# Substitutions in a nanobody against a bacterial DNA-binding transcriptional regulator

The target is a bacterial DNA-binding transcriptional regulator.

Target sequence: MKRLNRLVSLALLLSARRRLTADDAARHYGISVRTVYRDLSALEDAGFPLTGTPGDGYTLAEGAQLKGLAITPDEAEALVLAARIFQRDADDTLTNTLQGAVAKLESTLSIDARRRLKTHRATVRVASKKHEAGPLSLLLEAVHSRRVLRLTYDGINRGQTTERDVEPLGLLRIADSWMMPAWCRLRGEVRVFRSDRVRKAVPTGETFVEREGFTMADLVKRHAEEQAARRTA

Starting nanobody, numbered sequentially along the chain: QVQLVQSGGGLVQAGGSLRLSCAASVRLSSISLMGWYRQAPGKQRELVADIGGRGRTNYADSGKGRFTISRDNAKNTVYLQMNRLKPEDTAVYYCHAEILFDWFKEAWGQGTQVTVSS

Structure prediction before any mutation:
């Protein structure tokens, strides 16, 4: 096998596996381990983000790229449609991320698959935009990372904002609004904050641990129990 | 469809007292925050007092030291005791609740007039 063809094949093999030893590659290609190390060095020089040691094997750096995925045209269409729907609620940061992901999905499709996707866009309409989102990407990240947020919030007294530190528990999409249940440190209670009423959100630098009895799972369970009890009346 | 039914209110002389009541159609343990707002003619609606599910109270400066909010879990009722009333306390008083289990739907009472004469 010529070296260029081997380098491409090696890059593809590394993308398909989580870990590859030099011995595995040497057996696979019928080459010396020394030649495998030269090939791996060449890939790294070309910008492939390799990590690993000779004894433990090599992989692409964690979080650098997704592994190669086989995505059907129907799967790509579903993802593109979902992204178009969600962009109505997204802030600029999340919109840019979604647009980049859609562009990558489209670029990996065959010509026939792209043509189908283009036809789907022409015949399936999503009522466009209404970018009245609050800082949704920041709220999502704070929920995931358990970050305390300082909110400037436009509550019931419209135009009169207040500040409070909150511990975000989750996000809910209810009707046309994103709702954030959070422990409100000012009130010592779980409260709900509408994303579109958050005028400013700033991480305080503090993280939190969820309070027993006041986790998102506890709230979901209690909601389900109360709804069931009301229906049996 | 949580319902809040208000009672109390009316006409009182300055220096007098009134007790407002607000009965909820659900257990108070299902309400994260319950309290009172008021609106005088030509003014914005403002917080008077509220009480959390754990019993923590919060008072606006206008009524601090004169007003007391309390709850009776057995009756699903929140009370606002207003003492040493002043003419500037004249307003329509609205009961308000945040319903945790109904995904944070707000509920409002019908309003009750409080009039404080000089």
């Amino acid at each position: 096998m010529k070296r260029l063809n081997r380098l491409v094949s090696l890059a593809l093999l590394l993308s398909a596996r989580r870990r590859l030893t030099a011995d595995d590659a040497a057996r696979h290609y019928g080459i010396s381990v020394r030649t495998v190390y030269r090939d791996l060095s060449a890939l790294e020089d070309a910008g492939f983000p390799l990590t690993g040691t000779p004894g433990d094997g090599y992989t692409l750096a964690e979080g650098a790229q997704l592994k190669g995925l086989a995505i059907t045209p129907d799967e790509a269409e579903a993802l593109v449609l979902a992204a178009r729907i969600f962009q109505r609620d997204a802030d600029d940061t999340l919109t840019n991320t979604l647009q980049g992901a859609v562009a990558k999905l489209e670029s990996t499709l065959s010509i026939d698959a792209r043509r189908r996707l283009k036809t789907h866009r022409a015949t399936v309409r999503v009522a466009s935009k209404k970018h009245e989102a609050g800082p949704l990407s920041l709220l999502l990240e704070a929920v995931h990372s358990r970050r305390v947020l300082r909110l400037t919030y436009d509550g019931i007294n419209r135009g009169q904002t207040t500040e409070r530190d909150v511990e975000p528990l989750g996000l809910l999409r209810i009707a046309d609004s994103w709702m954030m249940p959070a422990w409100c440190r000012l009130r010592g209670e779980v409260r709900v904050f509408r994303s579109d009423r958050v005028r400013k959100a700033v991480p305080t630098g503090e993280t939190f641990v969820e309070r027993e009895g006041f986790t998102m799972a506890d709230l979901v369970k209690r909601h389900a129990e109360e709804q069931a009890a009301r229906r049996t009346a | 469809q949580v319902q809040l039914v208000q009672s109390g209110g009316g006409l009182v002389q300055a220096g007098g007292s009134l007790r407002l009541s607000c009965a909820a159609s659900v257990r108070l343990s299902s309400i994260s925050l319950m309290g009172w707002y008021r609106q005088a003619p030509g003014k914005q609606r403002e917080l008077v007092a509220d009480i959390g599910g754990r019993g923590r109270t919060n008072y606006a400066d206008s009524g601090k030291g004169r007003f007391t909010i309390s709850r009776d879990n057995a009756k699903n009722t929140v009370y606002l005791q207003m003492n040493r009333l002043k003419p500037e306390d004249t307003a329509v008083y609205y009961c308000h609740a945040e319903i945790l289990f109904d995904w944070f739907k707000e509920a409002w009472g019908q309003g009750t007039q409080v009039t404080v004469s000089s």

All structures and binding outcomes described here come from prediction, and none has been measured.

## Ile51→Leu, Arg56→Asn and Phe101→Leu

The first variant combines Ile51→Leu and Arg56→Asn in CDR2 with Phe101→Leu in CDR3, and is predicted to boost binding over the starting design. Position 51 has no stable target contact with either side chain. Asn56 gives up the arginine's hydrogen bond to the backbone of target Leu186 and only brushes the neighboring residues. Leu101 keeps the backbone hydrogen bond to target His223, still lies against Glu226 and Arg230, and adds Gln227 on the same helix.

Elsewhere, nanobody Arg27 gains a salt bridge to target Glu226, while framework residues Gln44 and Arg45 reach target Gln160 and Asn157, respectively. No single substitution can take the credit. All three enter the baseline, the best design so far, from which the next variant is made.

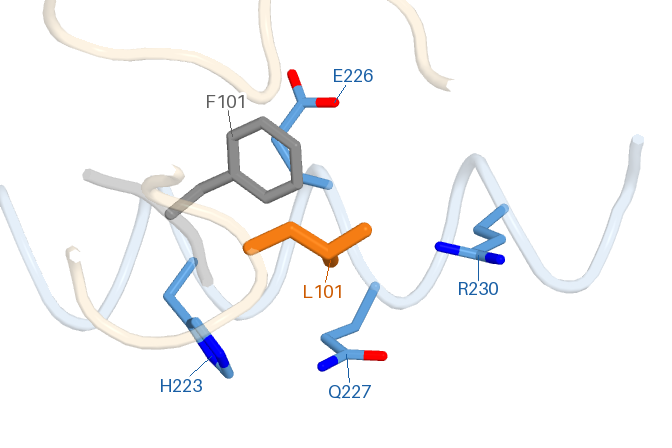
Phe101→Leu, with the old side chain in gray, the new one in orange, and target His223, Glu226, Gln227 and Arg230 in blue. These views use one predicted model apiece and draw its polar contacts as dashes; only those that persist from model to model count as bonds in the text.

## Glu98→Gln

Glu98→Gln in CDR3 gives a poorer predicted binder. Glu98 rests against target Arg191 and forms a salt bridge with it, whereas Gln98 only grazes Arg191 and Val192 on that strand. Because glutamine is nearly the same size but neutral, the missing charge is the likely cause. The baseline keeps Glu98.

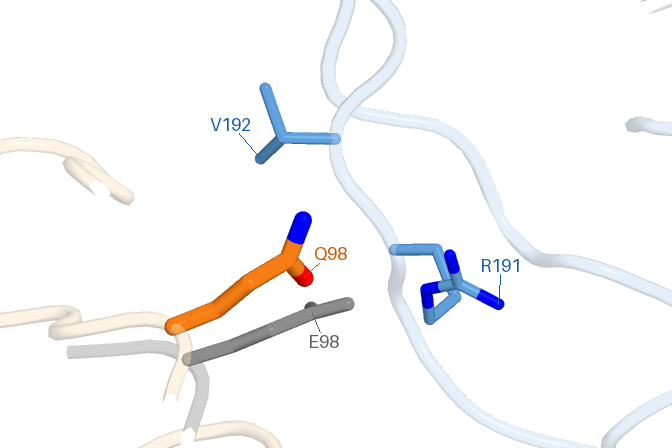
Glu98→Gln beside target Arg191 and Val192.

## Val26→Thr, Arg27→Glu and Asp50→Asn

With Val26→Thr and Arg27→Glu in CDR1 and Asp50→Asn in CDR2, the modelled interface deteriorates sharply. The variant cannot be placed reliably on the target, so only the old contacts offer clues. Val26 makes marginal contact with target Arg230, while Arg27 and Asp50 form salt bridges with target Glu226 and Arg187, respectively.

Reversing one charge and neutralizing the other plausibly breaks both bridges, although the individual effects cannot be separated. None of the three is kept.

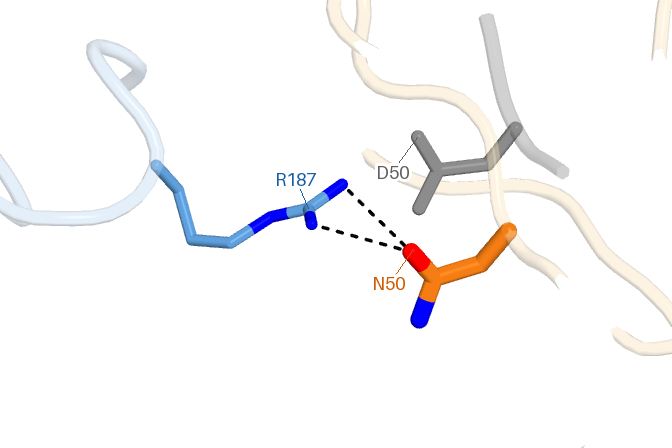
Asp50→Asn beside target Arg187.

## Ser30→Tyr

Ser30→Tyr in CDR1 is predicted to diminish binding. The small serine hydrogen-bonds to target Glu226, while tyrosine merely leans against it. A hydrogen bond between nanobody Gln44 and target Gln160 also disappears. The bulky ring seems a poor exchange for a short polar contact with the carboxylate, and Ser30 stays.

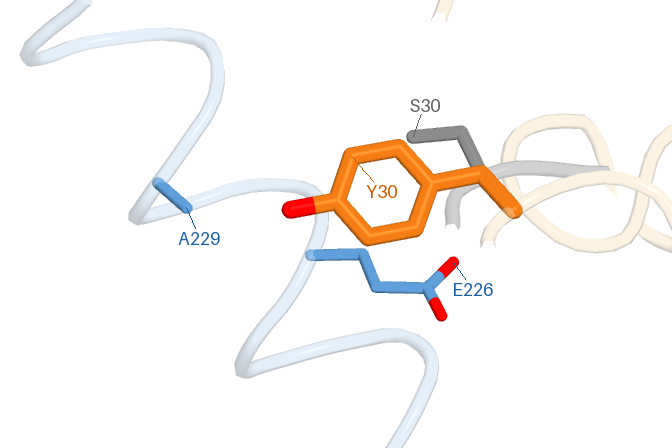
Ser30→Tyr with target Glu226 and Ala229.

## Arg27→Lys

The conservative CDR1 substitution Arg27→Lys yields a poorer predicted binder. Arginine's salt bridge to target Glu226 is lost, and lysine finds no lasting partner. Positive charge alone appears insufficient here: arginine reaches farther, and its guanidinium group can engage both oxygens of a carboxylate. The baseline is unchanged.

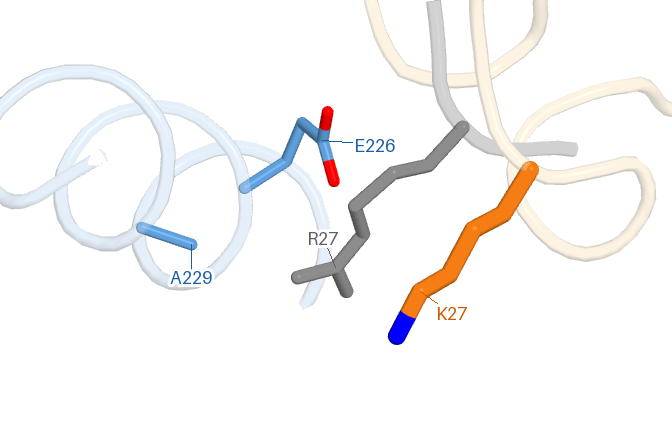
Arg27→Lys with target Glu226 and Ala229.

## Arg54→Asp

Arg54→Asp in CDR2 is predicted to diminish binding greatly. In the baseline, Arg54 forms a salt bridge with target Glu189, hydrogen-bonds to the backbone of target Gly188 and lies against target Phe214. The variant has no dependable binding geometry. Aspartate is probably too short to replace these contacts, and its charge would be expected to repel Glu189. Arg54 is retained.

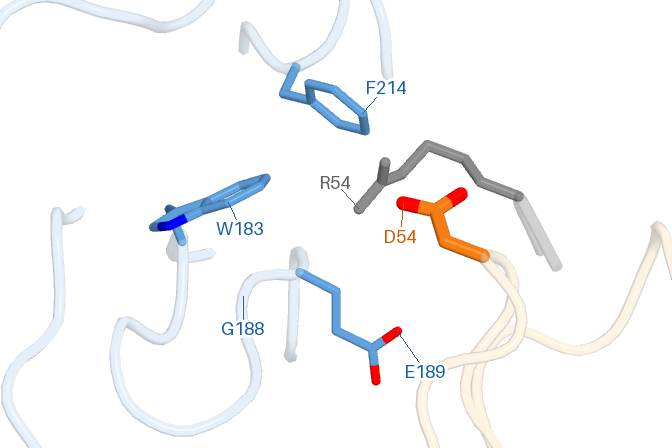
Arg54→Asp with target Trp183, Gly188, Glu189 and Phe214.

## Trp103→His

Trp103→His in CDR3 produces a far poorer predicted binder. Tryptophan sits between the target's strand residues Leu172 and Ile174 and its helix residues Val220 and His223, and also hydrogen-bonds to His223. With histidine, no convincing complex emerges. The smaller, more polar ring presumably cannot fill this largely hydrophobic site, so the baseline keeps Trp103.

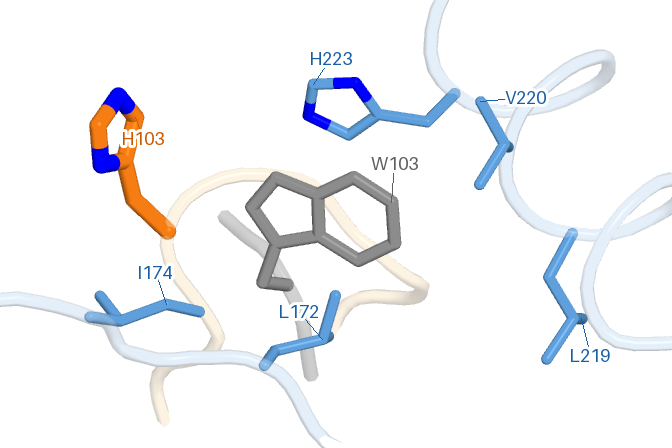
Trp103→His, with the variant laid onto the baseline's pose, among target Leu172, Ile174, Leu219, Val220 and His223.

## His96→Tyr

With His96→Tyr at the start of CDR3, the modelled interface improves. The residue's own contacts do not explain this, since histidine only skims target Ile156 and tyrosine has no persistent target contact in this variant. Nanobody Phe104 gains contacts with target Arg194 and Arg197, while nanobody Gln44 loses its contact with target Gln160. The effect may be indirect, through the positioning of CDR3. Tyr96 joins the baseline.

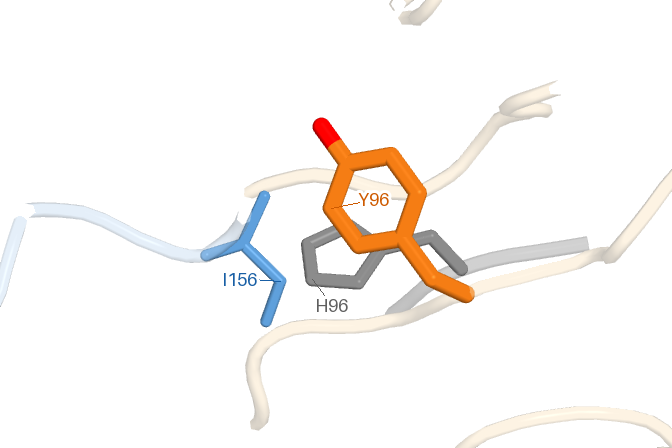
His96→Tyr near target Ile156.

## Asn56→Arg

Asn56→Arg restores the original CDR2 residue and leaves predicted binding about the same. Asparagine hydrogen-bonds to the backbone of target Arg187, whereas arginine rests against that residue, apparently an even trade. This suggests that position 56 contributes little to the gain in the first variant. Asn56 remains.

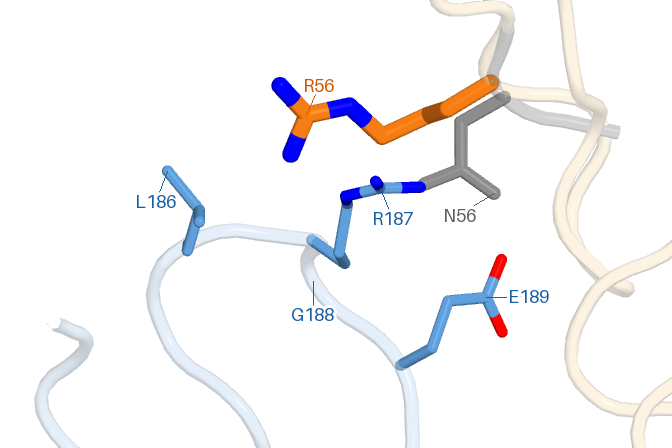
Asn56→Arg with target Leu186, Arg187, Gly188 and Glu189.

## Asp102→Gln

After Asp102→Gln in CDR3, the modelled interface is about as good as before. Aspartate makes a hydrogen bond to target Gln227 and a salt bridge to target Arg230, while glutamine keeps only a glancing contact with Arg230. The backbone of nanobody Leu101 also loses a hydrogen bond to Gln227. These polar contacts may offer little net benefit, perhaps because water competes for them. The baseline keeps Asp102.

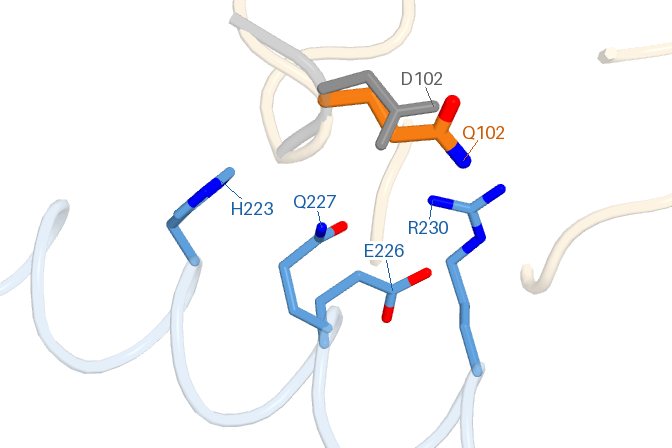
Asp102→Gln with target His223, Glu226, Gln227 and Arg230.

## Arg27→Phe

Arg27→Phe in CDR1 makes the modelled interface deteriorate severely. Phenylalanine cannot form the salt bridge to target Glu226 and establishes no stable contact in its place. Nanobody Ser29 and Leu101 also lose their contacts with target Arg222, as does nanobody Leu33 with target Arg191. This wider disturbance may explain why phenylalanine costs more than lysine, which also forfeits the bridge. Arg27 stays.

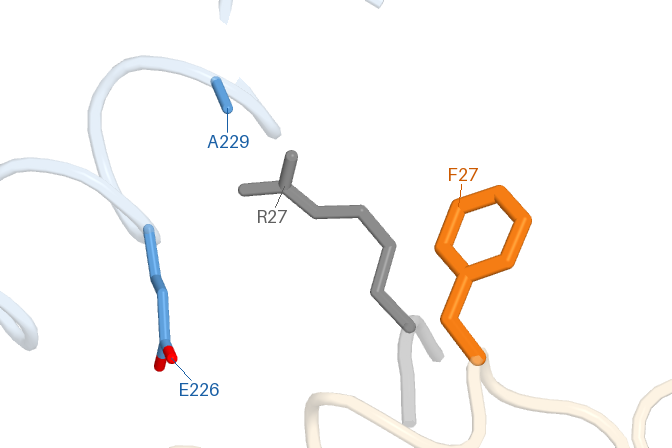
Arg27→Phe with target Glu226 and Ala229.

## Phe104→Gly

Phe104→Gly in CDR3 gives a better predicted binder. Phenylalanine lies against target Met179, Val192, Arg194 and Arg197, whereas glycine scarcely reaches the first two. Nanobody Glu98 gains close packing against target Arg191, and nanobody Leu101 loses its backbone hydrogen bond to target Gln227.

The contacts at position 104 do not account for the gain. Removing the ring may relieve crowding, or glycine's backbone freedom may let the loop seat the neighboring Trp103 more fully. Gly104 is carried forward.

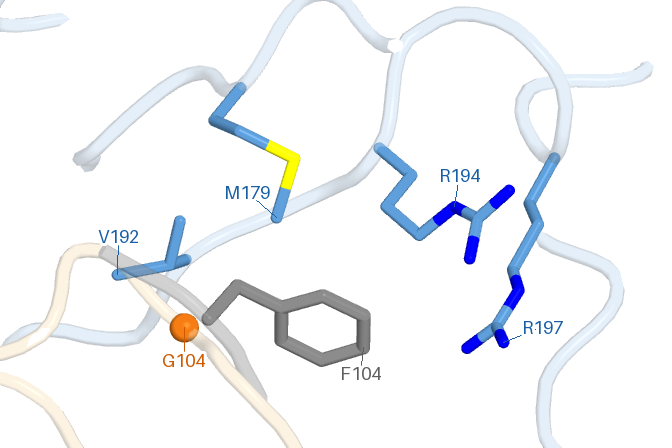
Phe104→Gly with target Met179, Val192, Arg194 and Arg197.

## Asn56→Arg alongside Gly104

On the baseline that now carries Gly104, Asn56→Arg again makes little difference to predicted binding. The hydrogen bond to the backbone of target Arg187 gives way to faint contacts with target Leu186, Arg187 and Gly188. That bond appears dispensable in both settings, and the baseline continues with Asn56.

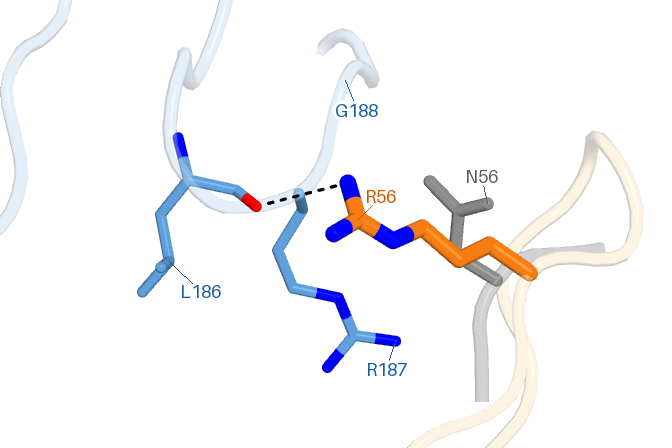
Asn56→Arg with target Leu186, Arg187 and Gly188.

## Leu101→Ala

Leu101→Ala in CDR3 yields a comparable predicted binder. Leucine lies along target Arg222 and Glu226. Alanine keeps only the Glu226 packing, but the backbone hydrogen bond to target His223 survives.

Other contacts shift in both directions. Nanobody Val26 and Ser30 engage target Glu226 and nanobody Arg54 meets target Phe214, while nanobody Ser29 and Leu100 release target Arg222 and Val190, respectively. The preserved backbone bond and these offsetting changes may explain the tolerance. Leu101 is retained.

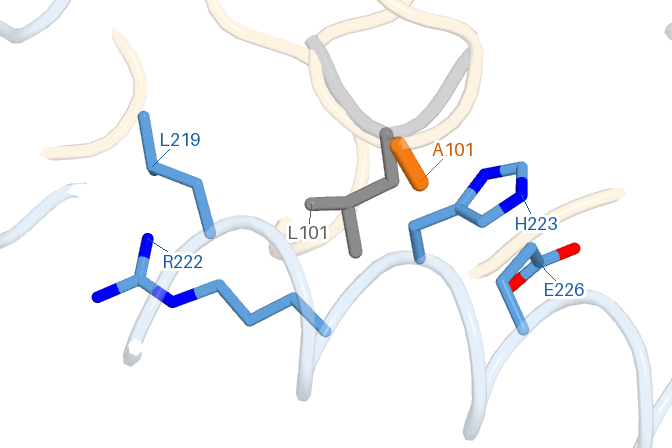
Leu101→Ala with target Leu219, Arg222, His223 and Glu226.

## Glu106→Pro

With Glu106→Pro near the end of CDR3, predicted binding holds steady. Proline gives up the salt bridge to target Arg197 without finding another partner, and nanobody Glu98 loses its close packing against target Arg191. The contacts do not reveal why these losses cost so little. The baseline keeps Glu106.

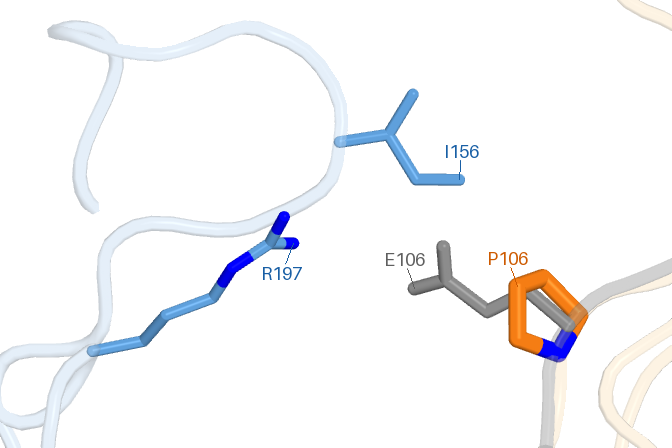
Glu106→Pro with target Ile156 and Arg197.

## The design with Ile51→Leu, Arg56→Asn, His96→Tyr, Phe101→Leu and Phe104→Gly

The best design overall carries these five substitutions and is a far better predicted binder than the starting nanobody.

Final sequence: QVQLVQSGGGLVQAGGSLRLSCAASVRLSSISLMGWYRQAPGKQRELVADLGGRGNTNYADSGKGRFTISRDNAKNTVYLQMNRLKPEDTAVYYCYAEILLDWGKEAWGQGTQVTVSS

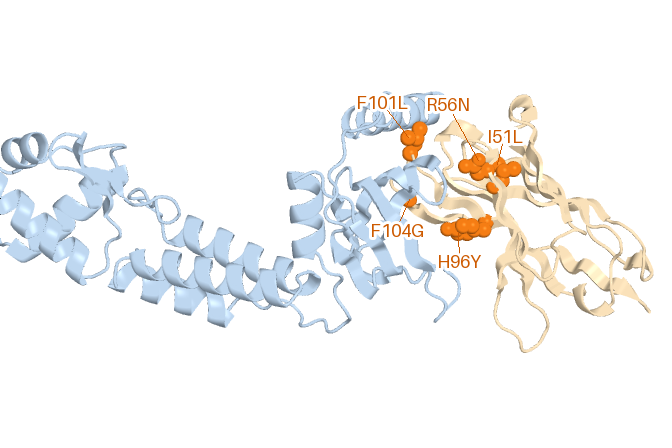
The whole final complex, with the target in pale blue, the nanobody in pale orange and the side chains that differ from the start as orange spheres.

The predictions favor a large aromatic anchor at nanobody position 103. In the final model, Trp103 nestles among target Leu172, Ile174, Pro181, Met216, Leu219, Val220 and His223. Nanobody Leu100 extends the hydrophobic contact over target Val190 and Leu219, while nanobody Tyr37, Tyr96 and Trp108 gather around target Ile156. Tyrosine is preferred to histidine at 96, and glycine to phenylalanine at 104, possibly for their effects on the loop.

Around this anchor, the predictions favor specific charged side chains: Arg27, which can pair with target Glu226; Arg54 against target Gly188 and Glu189; and Glu98 opposite target Arg191. Nanobody Asp50 pairs with target Arg187, although its contribution is never isolated. At position 30, small, polar serine does better than tyrosine. Nanobody positions 56, 101, 102 and 106 tolerate the single replacements tried, so a modelled salt bridge or hydrogen bond does not by itself mark a residue as essential.

The changes to avoid, according to these predictions, are shrinking Trp103 to a polar ring, neutralizing Glu98, placing an acid at position 54, adding an aromatic ring at position 30, and replacing Arg27, even with lysine.